# A nanobody against an SCP2 domain protein from Haloarculaceae

Target, an SCP2 sterol-binding domain-containing protein from Haloarculaceae (possibly a single domain of it): MAIDIVNEREAWINEWMNKVNTESDYHETGQGWGEGFNGDFVFEVEVDDEYQEAKQYTDDDIENGIAFFAEVSDGEVHDATPIDVDDIAEYDYGFNYHGTYSNWKELIKQNIGPIDGLMSGQFEIEGDMQKILQWSDGASSLANASGMVETSFPEEEA

Starting nanobody (VHH): QVQLQESGGGLVQSGGSLRLSCAASRNISILRAMGWYRQAPGNQRELVASIYRNGNTIYVDSVKGRFTISRDIAENTVYLQMNSLNPEDTAVYYCKGVERIGGLHEPYWGKGTQVTVSS

This is the structural model for those sequences.
Amino acid sequence: MAIDIVNEREAWINEWMNKVNTESDYHETGQGWGEGFNGDFVFEVEVDDEYQEAKQYTDDDIENGIAFFAEVSDGEVHDATPIDVDDIAEYDYGFNYHGTYSNWKELIKQNIGPIDGLMSGQFEIEGDMQKILQWSDGASSLANASGMVETSFPEEEA
Amino acid sequence: QVQLQESGGGLVQSGGSLRLSCAASRNISILRAMGWYRQAPGNQRELVASIYRNGNTIYVDSVKGRFTISRDIAENTVYLQMNSLNPEDTAVYYCKGVERIGGLHEPYWGKGTQVTVSS
Repeated sequence: MAIDIVNEREAWINEWMNKVNTESDYHETGQGWGEGFNGDFVFEVEVDDEYQEAKQYTDDDIENGIAFFAEVSDGEVHDATPIDVDDIAEYDYGFNYHGTYSNWKELIKQNIGPIDGLMSGQFEIEGDMQKILQWSDGASSLANASGMVETSFPEEEA
Repeated sequence: QVQLQESGGGLVQSGGSLRLSCAASRNISILRAMGWYRQAPGNQRELVASIYRNGNTIYVDSVKGRFTISRDIAENTVYLQMNSLNPEDTAVYYCKGVERIGGLHEPYWGKGTQVTVSS
């Protein structure tokens, strides 16, 4: 059953976590991630025109975008939850990977990779870029898992 | 430190059932995840099932519908109910817990319990 990342955020991030841990190759490509450093992520979806179309099917507590906090180490996601974008600074993350809804949609559809997205400027990262590059296969595994989630984009069906 | 102690392994005939237990030395409600892994001779340790702080569970495909992970927070114990066992389930089963300390994730492993399924 397809899941709407904007309007069914809890279900979406839980399914992503399940895909990472049971169906992706992140067990292999993420080995060692978070050893000696905070490997936890915020994923932040920023407002753009397409986001405004997508959220018109939801309550207004997602007015400023959506975000997720994921606890990631040694080839596994240990917890993942939606968080309020206004509360991001309260979470102890090592990395914030952020971009607009349109760019996130391209990543989920597997039209861009997570490293290519950083190089092109479609995404930005707060955190140690050298770690991201050193574990670039791990980053790709996490992004590939988002493509394993059957995601609905209701704004595209209107 | 969290100490984990598995029990409930043993020899069972194909089609049988076993229930594994993993007792933790501390309150398991603070652990981000607890899970069962297994290692057959000549293989790497692999995930079997996990239960997360929010109560969500996951299973690898080879055990879906046959195995059930559960927890008893009051008893600080995680269980793996294994039904319809077959010889391919033969392995040492390990309990794993994960604690988040200062932005780092600390894994804790039990010593393992042998499960042997005869044909």

The site spanned a target helix carrying N14, M17, N18, N21 and T22, strands carrying E71, E76, H78 and D79, and loops carrying G36, F37, D40 and D92. The nanobody's CDR2 lay against the helix and strands, while its CDR3 reached across the strands to the loops. Residues are numbered sequentially along each chain, not by an antibody scheme.

Every structure and outcome here was computed, and no binding was measured. Each design was compared with the parent sequence, meaning the best one found up to that point.

## Binder Y52 and the CDR3 contacts

The first design, Y52E in CDR2, left predicted binding essentially unchanged. The tyrosine had rested against target M17 and H78 and hydrogen-bonded to target N21 and E76. Glutamate formed a hydrogen bond with H78 but sat near the like charge of E76, and the nanobody shifted. Binder Y37, N56 and I58 gave up contacts, while binder R32, L47 and S50 found new ones with target H78, H27 and E76, respectively. These changes may have offset each other, and the parent sequence was retained.

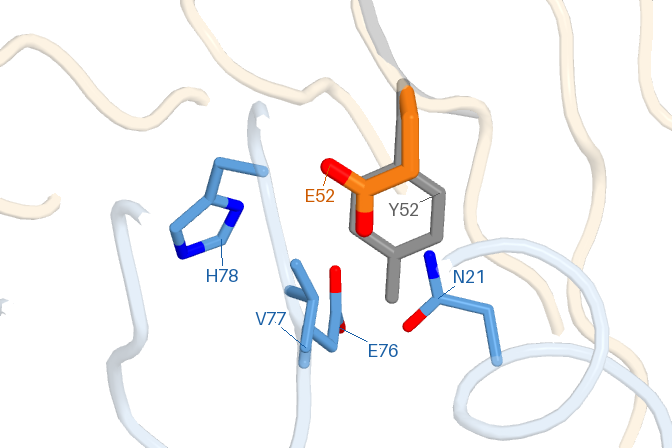
Y52E near target N21, E76, V77 and H78, with the old binder overlaid on the new pose, the old side chain in gray, the new one in orange and target residues in blue. The close-ups each come from a single predicted structure, whose polar contacts are dashed; a bond that most other predictions lack is treated as absent in the text.

R100L in CDR3 brought a large predicted loss. The arginine had formed salt bridges with target D40, E71 and D92 and a hydrogen bond to the D92 backbone. Leucine can do neither, and the complex could no longer be modelled reliably. The acidic cluster probably needed a positive partner.

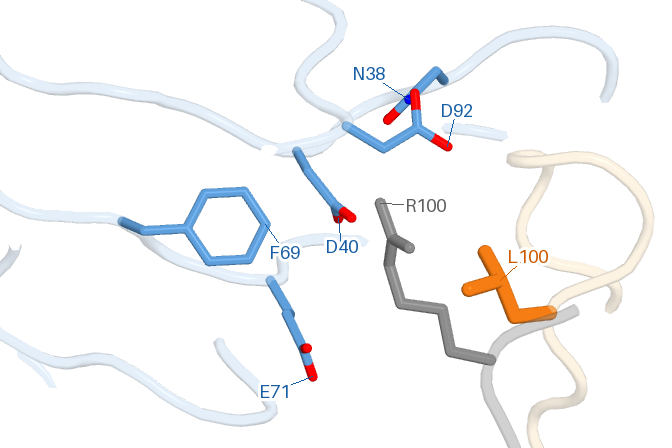
R100L with target N38, D40, F69, E71 and D92.

A large predicted loss also followed H105Y. This CDR3 histidine had hydrogen-bonded to target D40 while nestling against target E71, S73 and H78. Tyrosine gave no dependable placement, perhaps because its longer ring could not reproduce the histidine's fit and polar contact.

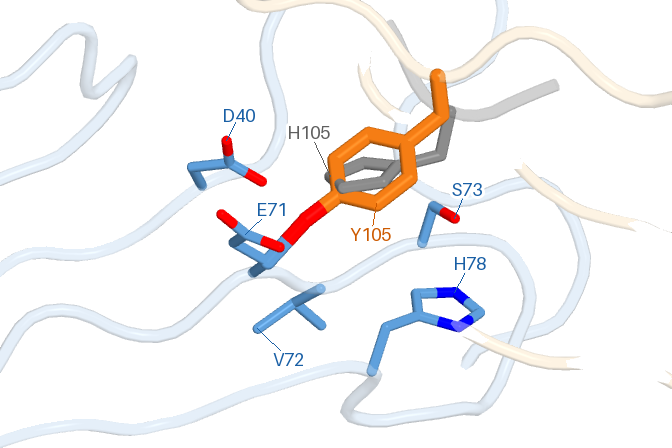
H105Y with target D40, E71, V72, S73 and H78.

L104V, also in CDR3, produced a predicted loss. Leucine had lain against G36 and F37 in a target loop, and with valine the binding mode became uncertain. Valine is hydrophobic too, but it is shorter and may not have reached that surface as well.

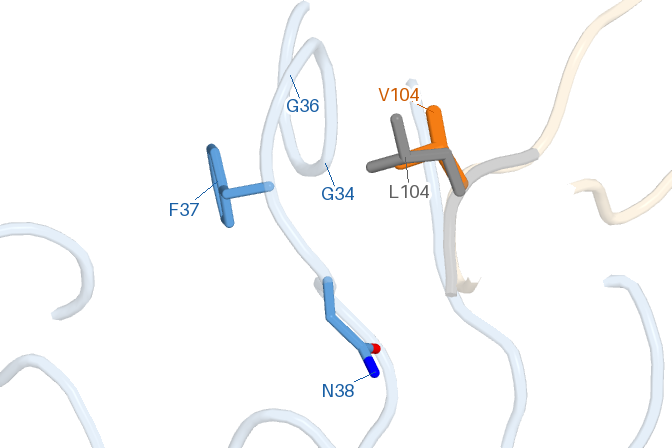
L104V beside target G34, G36, F37 and N38.

With R100T, the predicted loss was large. Threonine is polar, but it has neither the charge nor the length with which arginine had bridged target D40, E71 and D92, and no reliable complex emerged. Together with the leucine result, this suggested a need for a long, positive side chain.

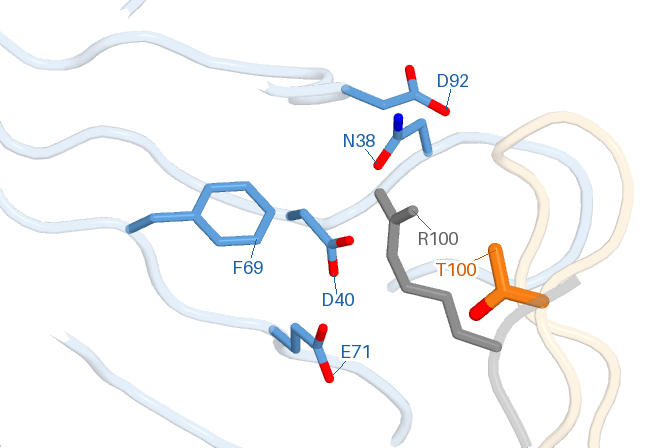
R100T with target N38, D40, F69, E71 and D92.

## CDR2 on the strands and CDR3 on the loops

Combining Y52F and R53N in CDR2 led to a predicted loss. Phenylalanine kept the ring contacts with target M17 and H78 but, lacking a hydroxyl, lost the hydrogen bonds to target N21 and E76. Asparagine made no lasting contact where arginine had paired with target D79, and binder N56 lost its hydrogen bond to target N14. Weaker polar pairing was a plausible cause, though neither substitution could be singled out.

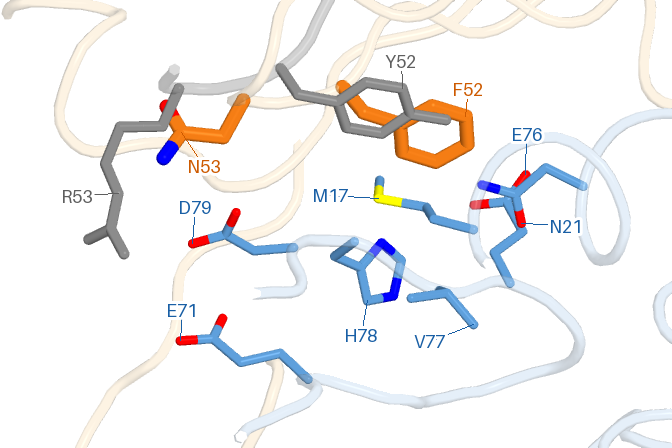
Y52F and R53N with target M17, N21, E71, E76, V77, H78 and D79.

At the same positions, Y52D with R53K gave a large predicted loss and no trustworthy pose. Aspartate removed the ring that had met target M17 and H78, while lysine kept the charge but changed the group that had paired with target D79. Since Y52E had been tolerated, an acid at position 52 was not a sufficient explanation. Aspartate's shorter reach, the lysine or both may have mattered.

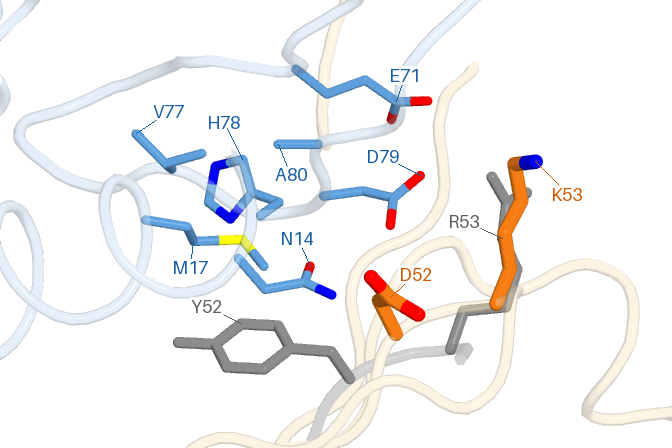
Y52D and R53K with target N14, M17, E71, V77, H78, D79 and A80.

The CDR3 pair G103S and L104A resulted in a predicted loss, with the nanobody's placement left unresolved. The glycine had only grazed the target loop from F37 to D40, along with target D92. Alanine removed most of the side chain that had covered target G36 and F37. That fitted the valine result, but this design could not separate the two substitutions.

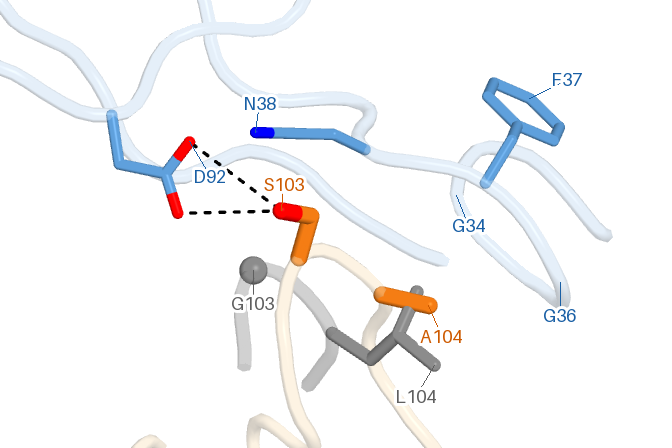
G103S and L104A with target G34, G36, F37, N38 and D92.

G102N together with H105S caused a large predicted loss, again without a credible complex. Binder G102 had merely brushed target D92, whereas binder H105 had engaged target D40, E71, S73 and H78. Serine would fill little of the histidine's space, and asparagine might have restricted a bend that glycine allowed. Either could have contributed.

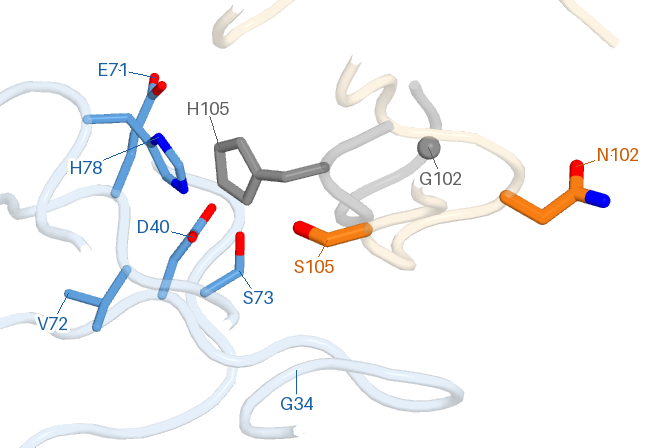
G102N and H105S with target G34, D40, E71, V72, S73 and H78.

For L104F, the outcome was a large predicted loss. Phenylalanine offered more hydrophobic surface than the leucine lying on target G36 and F37, yet yielded no reliable binding mode. With both smaller and larger residues faring worse, shape appeared to count for more here than hydrophobicity alone.

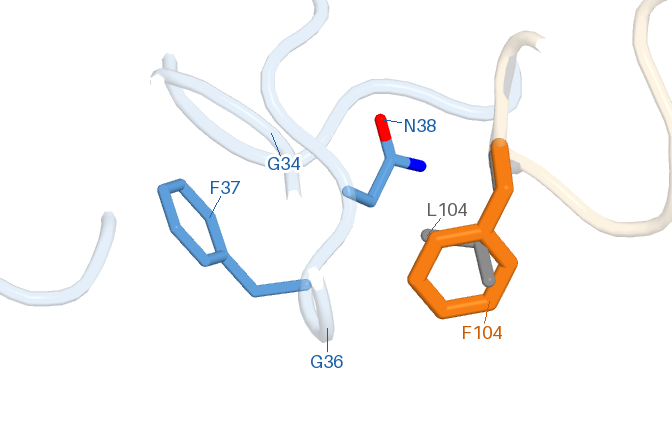
L104F beside target G34, G36, F37 and N38.

## The target helix and the CDR3 tip

N56L and I58Q, in the part of CDR2 facing the target helix, delivered a predicted gain. Leucine replaced a hydrogen bond to target N14 with close packing against that residue. Isoleucine had touched target N18, N21 and T22, whereas glutamine stayed against N18 and hydrogen-bonded to N21. An amide is a natural partner for an asparagine-rich surface, but the gain could be credited only to the pair. Both substitutions entered the parent sequence.

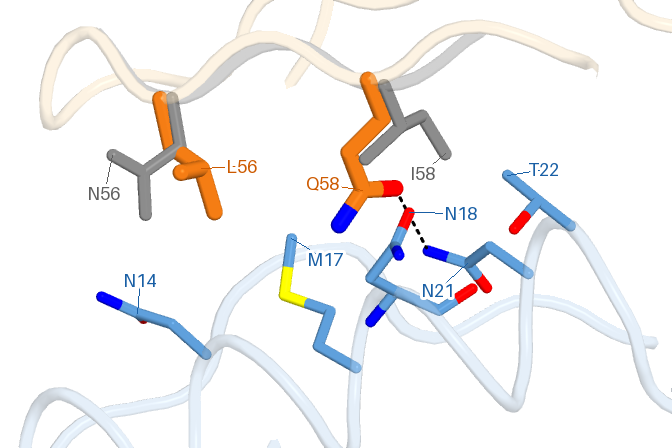
N56L and I58Q against target N14, M17, N18, N21 and T22.

On this background, H105L came with a large predicted loss. The parent's histidine now hydrogen-bonded to target E71 instead of D40, still fitting against target E71, S73 and H78. Leucine has similar bulk but no polar group, and its pose could not be established. The replacements tried here suggested that histidine's compact ring and hydrogen bonding were useful together.

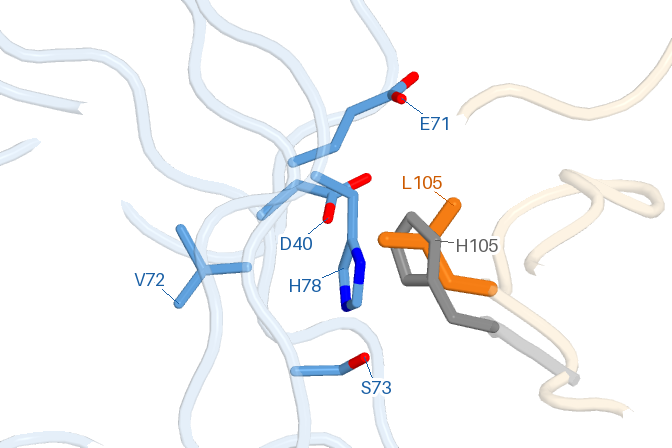
H105L with target D40, E71, V72, S73 and H78.

L104V was tried on the updated parent sequence and again showed a predicted loss. This time the contacts could be read: valine only skimmed target G34, G36 and F37, where leucine had sat firmly against the latter two. Binder R53 also lost its salt bridge to target D79. The looser fit supported the idea that valine was too short.

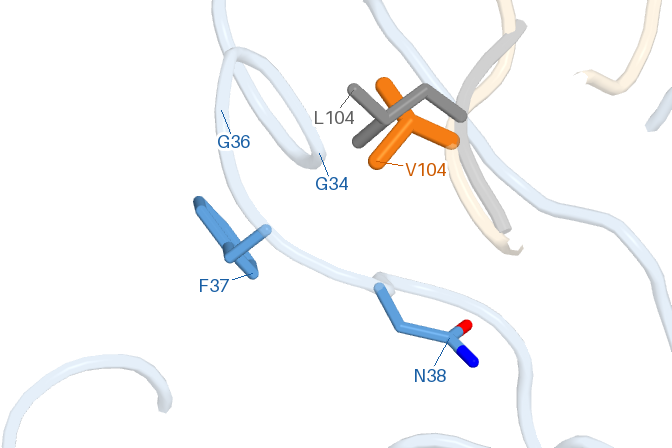
L104V on the updated parent sequence, beside target G34, G36, F37 and N38.

G103S on its own yielded a predicted gain. Where glycine had made only glancing contacts, serine settled against target N38, although binder R100 lost its packing and salt bridge with target E71. A small polar side chain may have filled a gap or steadied the loop. The result also pointed to L104A as the likelier cause of the earlier paired loss, though the parent had since changed. S103 was carried forward.

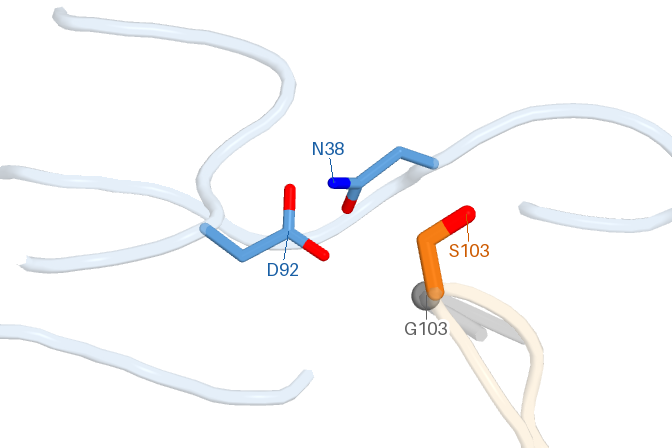
G103S with target N38 and D92.

## Around target D79 and D92

N54R in CDR2 gave a predicted gain. Asparagine had made no persistent contact, whereas arginine lay along target D79 and T81 and formed a salt bridge with D79. Elsewhere, binder S103 gained a hydrogen bond to target D92, and binder Y37 lost its bond to target E76. Extending a positive charge to the acidic strand probably explained the benefit, and R54 joined the parent sequence.

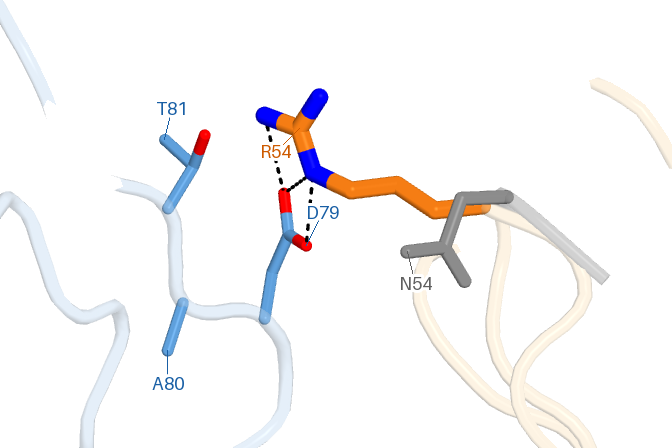
N54R with target D79, A80 and T81.

Pairing R54D with G102N led to a large predicted loss, and the complex was no longer well defined. Aspartate put a negative charge where arginine had paired with target D79, making repulsion a likely factor. However, asparagine also replaced the glycine near target D92, as it had in an earlier loss, so the charge reversal could not take all the blame.

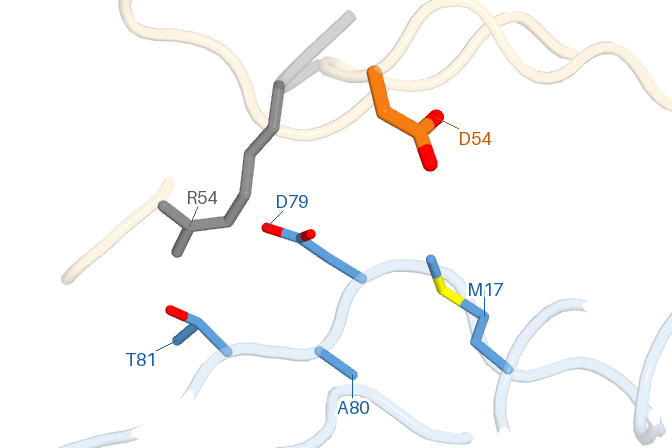
R54D with target M17, D79, A80 and T81.

A large predicted loss came from G102R with S103G. The arginine, like the glycine before it, hardly engaged target D92 and formed no salt bridge. Restoring glycine at 103 removed serine's packing against target N38 and its hydrogen bond to D92. Binder Y52 and Q58 lost their hydrogen bonds to target E76 and N21, respectively, while binder Y37 regained its bond to E76 and binder R53 moved against target D79. Losing the serine probably contributed, but the contacts did not clearly explain the size of the drop.

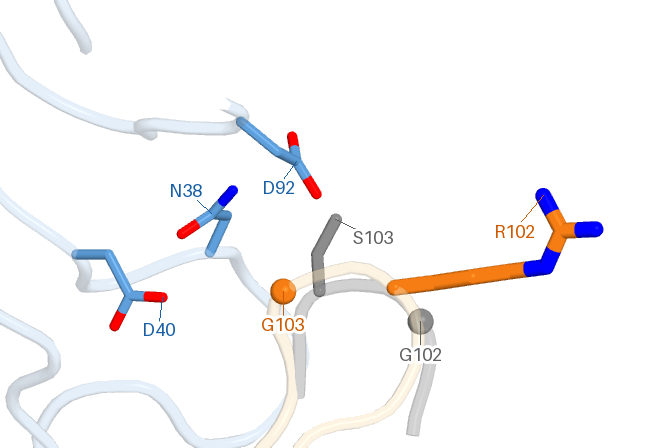
G102R and S103G with target N38, D40 and D92.

## The whole interface

The best design carried N54R, N56L, I58Q and G103S. It represented a large predicted gain over the starting nanobody, and its interface was modelled with confidence.

Final sequence: QVQLQESGGGLVQSGGSLRLSCAASRNISILRAMGWYRQAPGNQRELVASIYRRGLTQYVDSVKGRFTISRDIAENTVYLQMNSLNPEDTAVYYCKGVERIGSLHEPYWGKGTQVTVSS

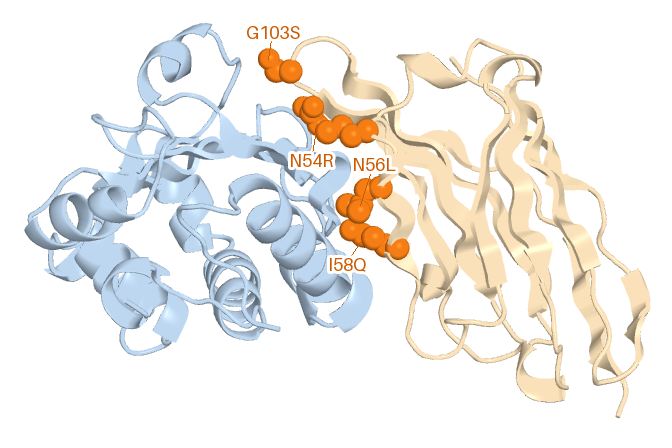
The final complex, with the target in pale blue, the binder in pale orange and side chains that differ from the start as orange spheres.

## What the target wants from a binder

The predictions favored positive side chains that actually reached the target's acids. Binder R100 paired with target D40 and D92 in the final model, and binder R53 and R54 both paired with target D79. Binder R32 and K96 formed salt bridges with target E71 and E76, although neither was varied.

In CDR3, the predictions favored a close fit: histidine at 105 against target E71, S73 and H78, leucine at 104 on target G36 and F37, and serine at 103 beside target N38 and D92. Glycine remained the safest choice at 102, though it was never replaced alone.

In CDR2, the favored combination at the target helix was leucine at 56 against N14 and glutamine at 58 bonding to N21. Tyrosine at 52 supplied both ring contacts and hydrogen bonds, but glutamate did about as well in a shifted pose.

The predictions argued against removing the charge at 100, replacing H105, or making position 104 smaller or bulkier. An acid at 54, facing target D79, also looked unfavorable, with the caution that it was tested only alongside another substitution.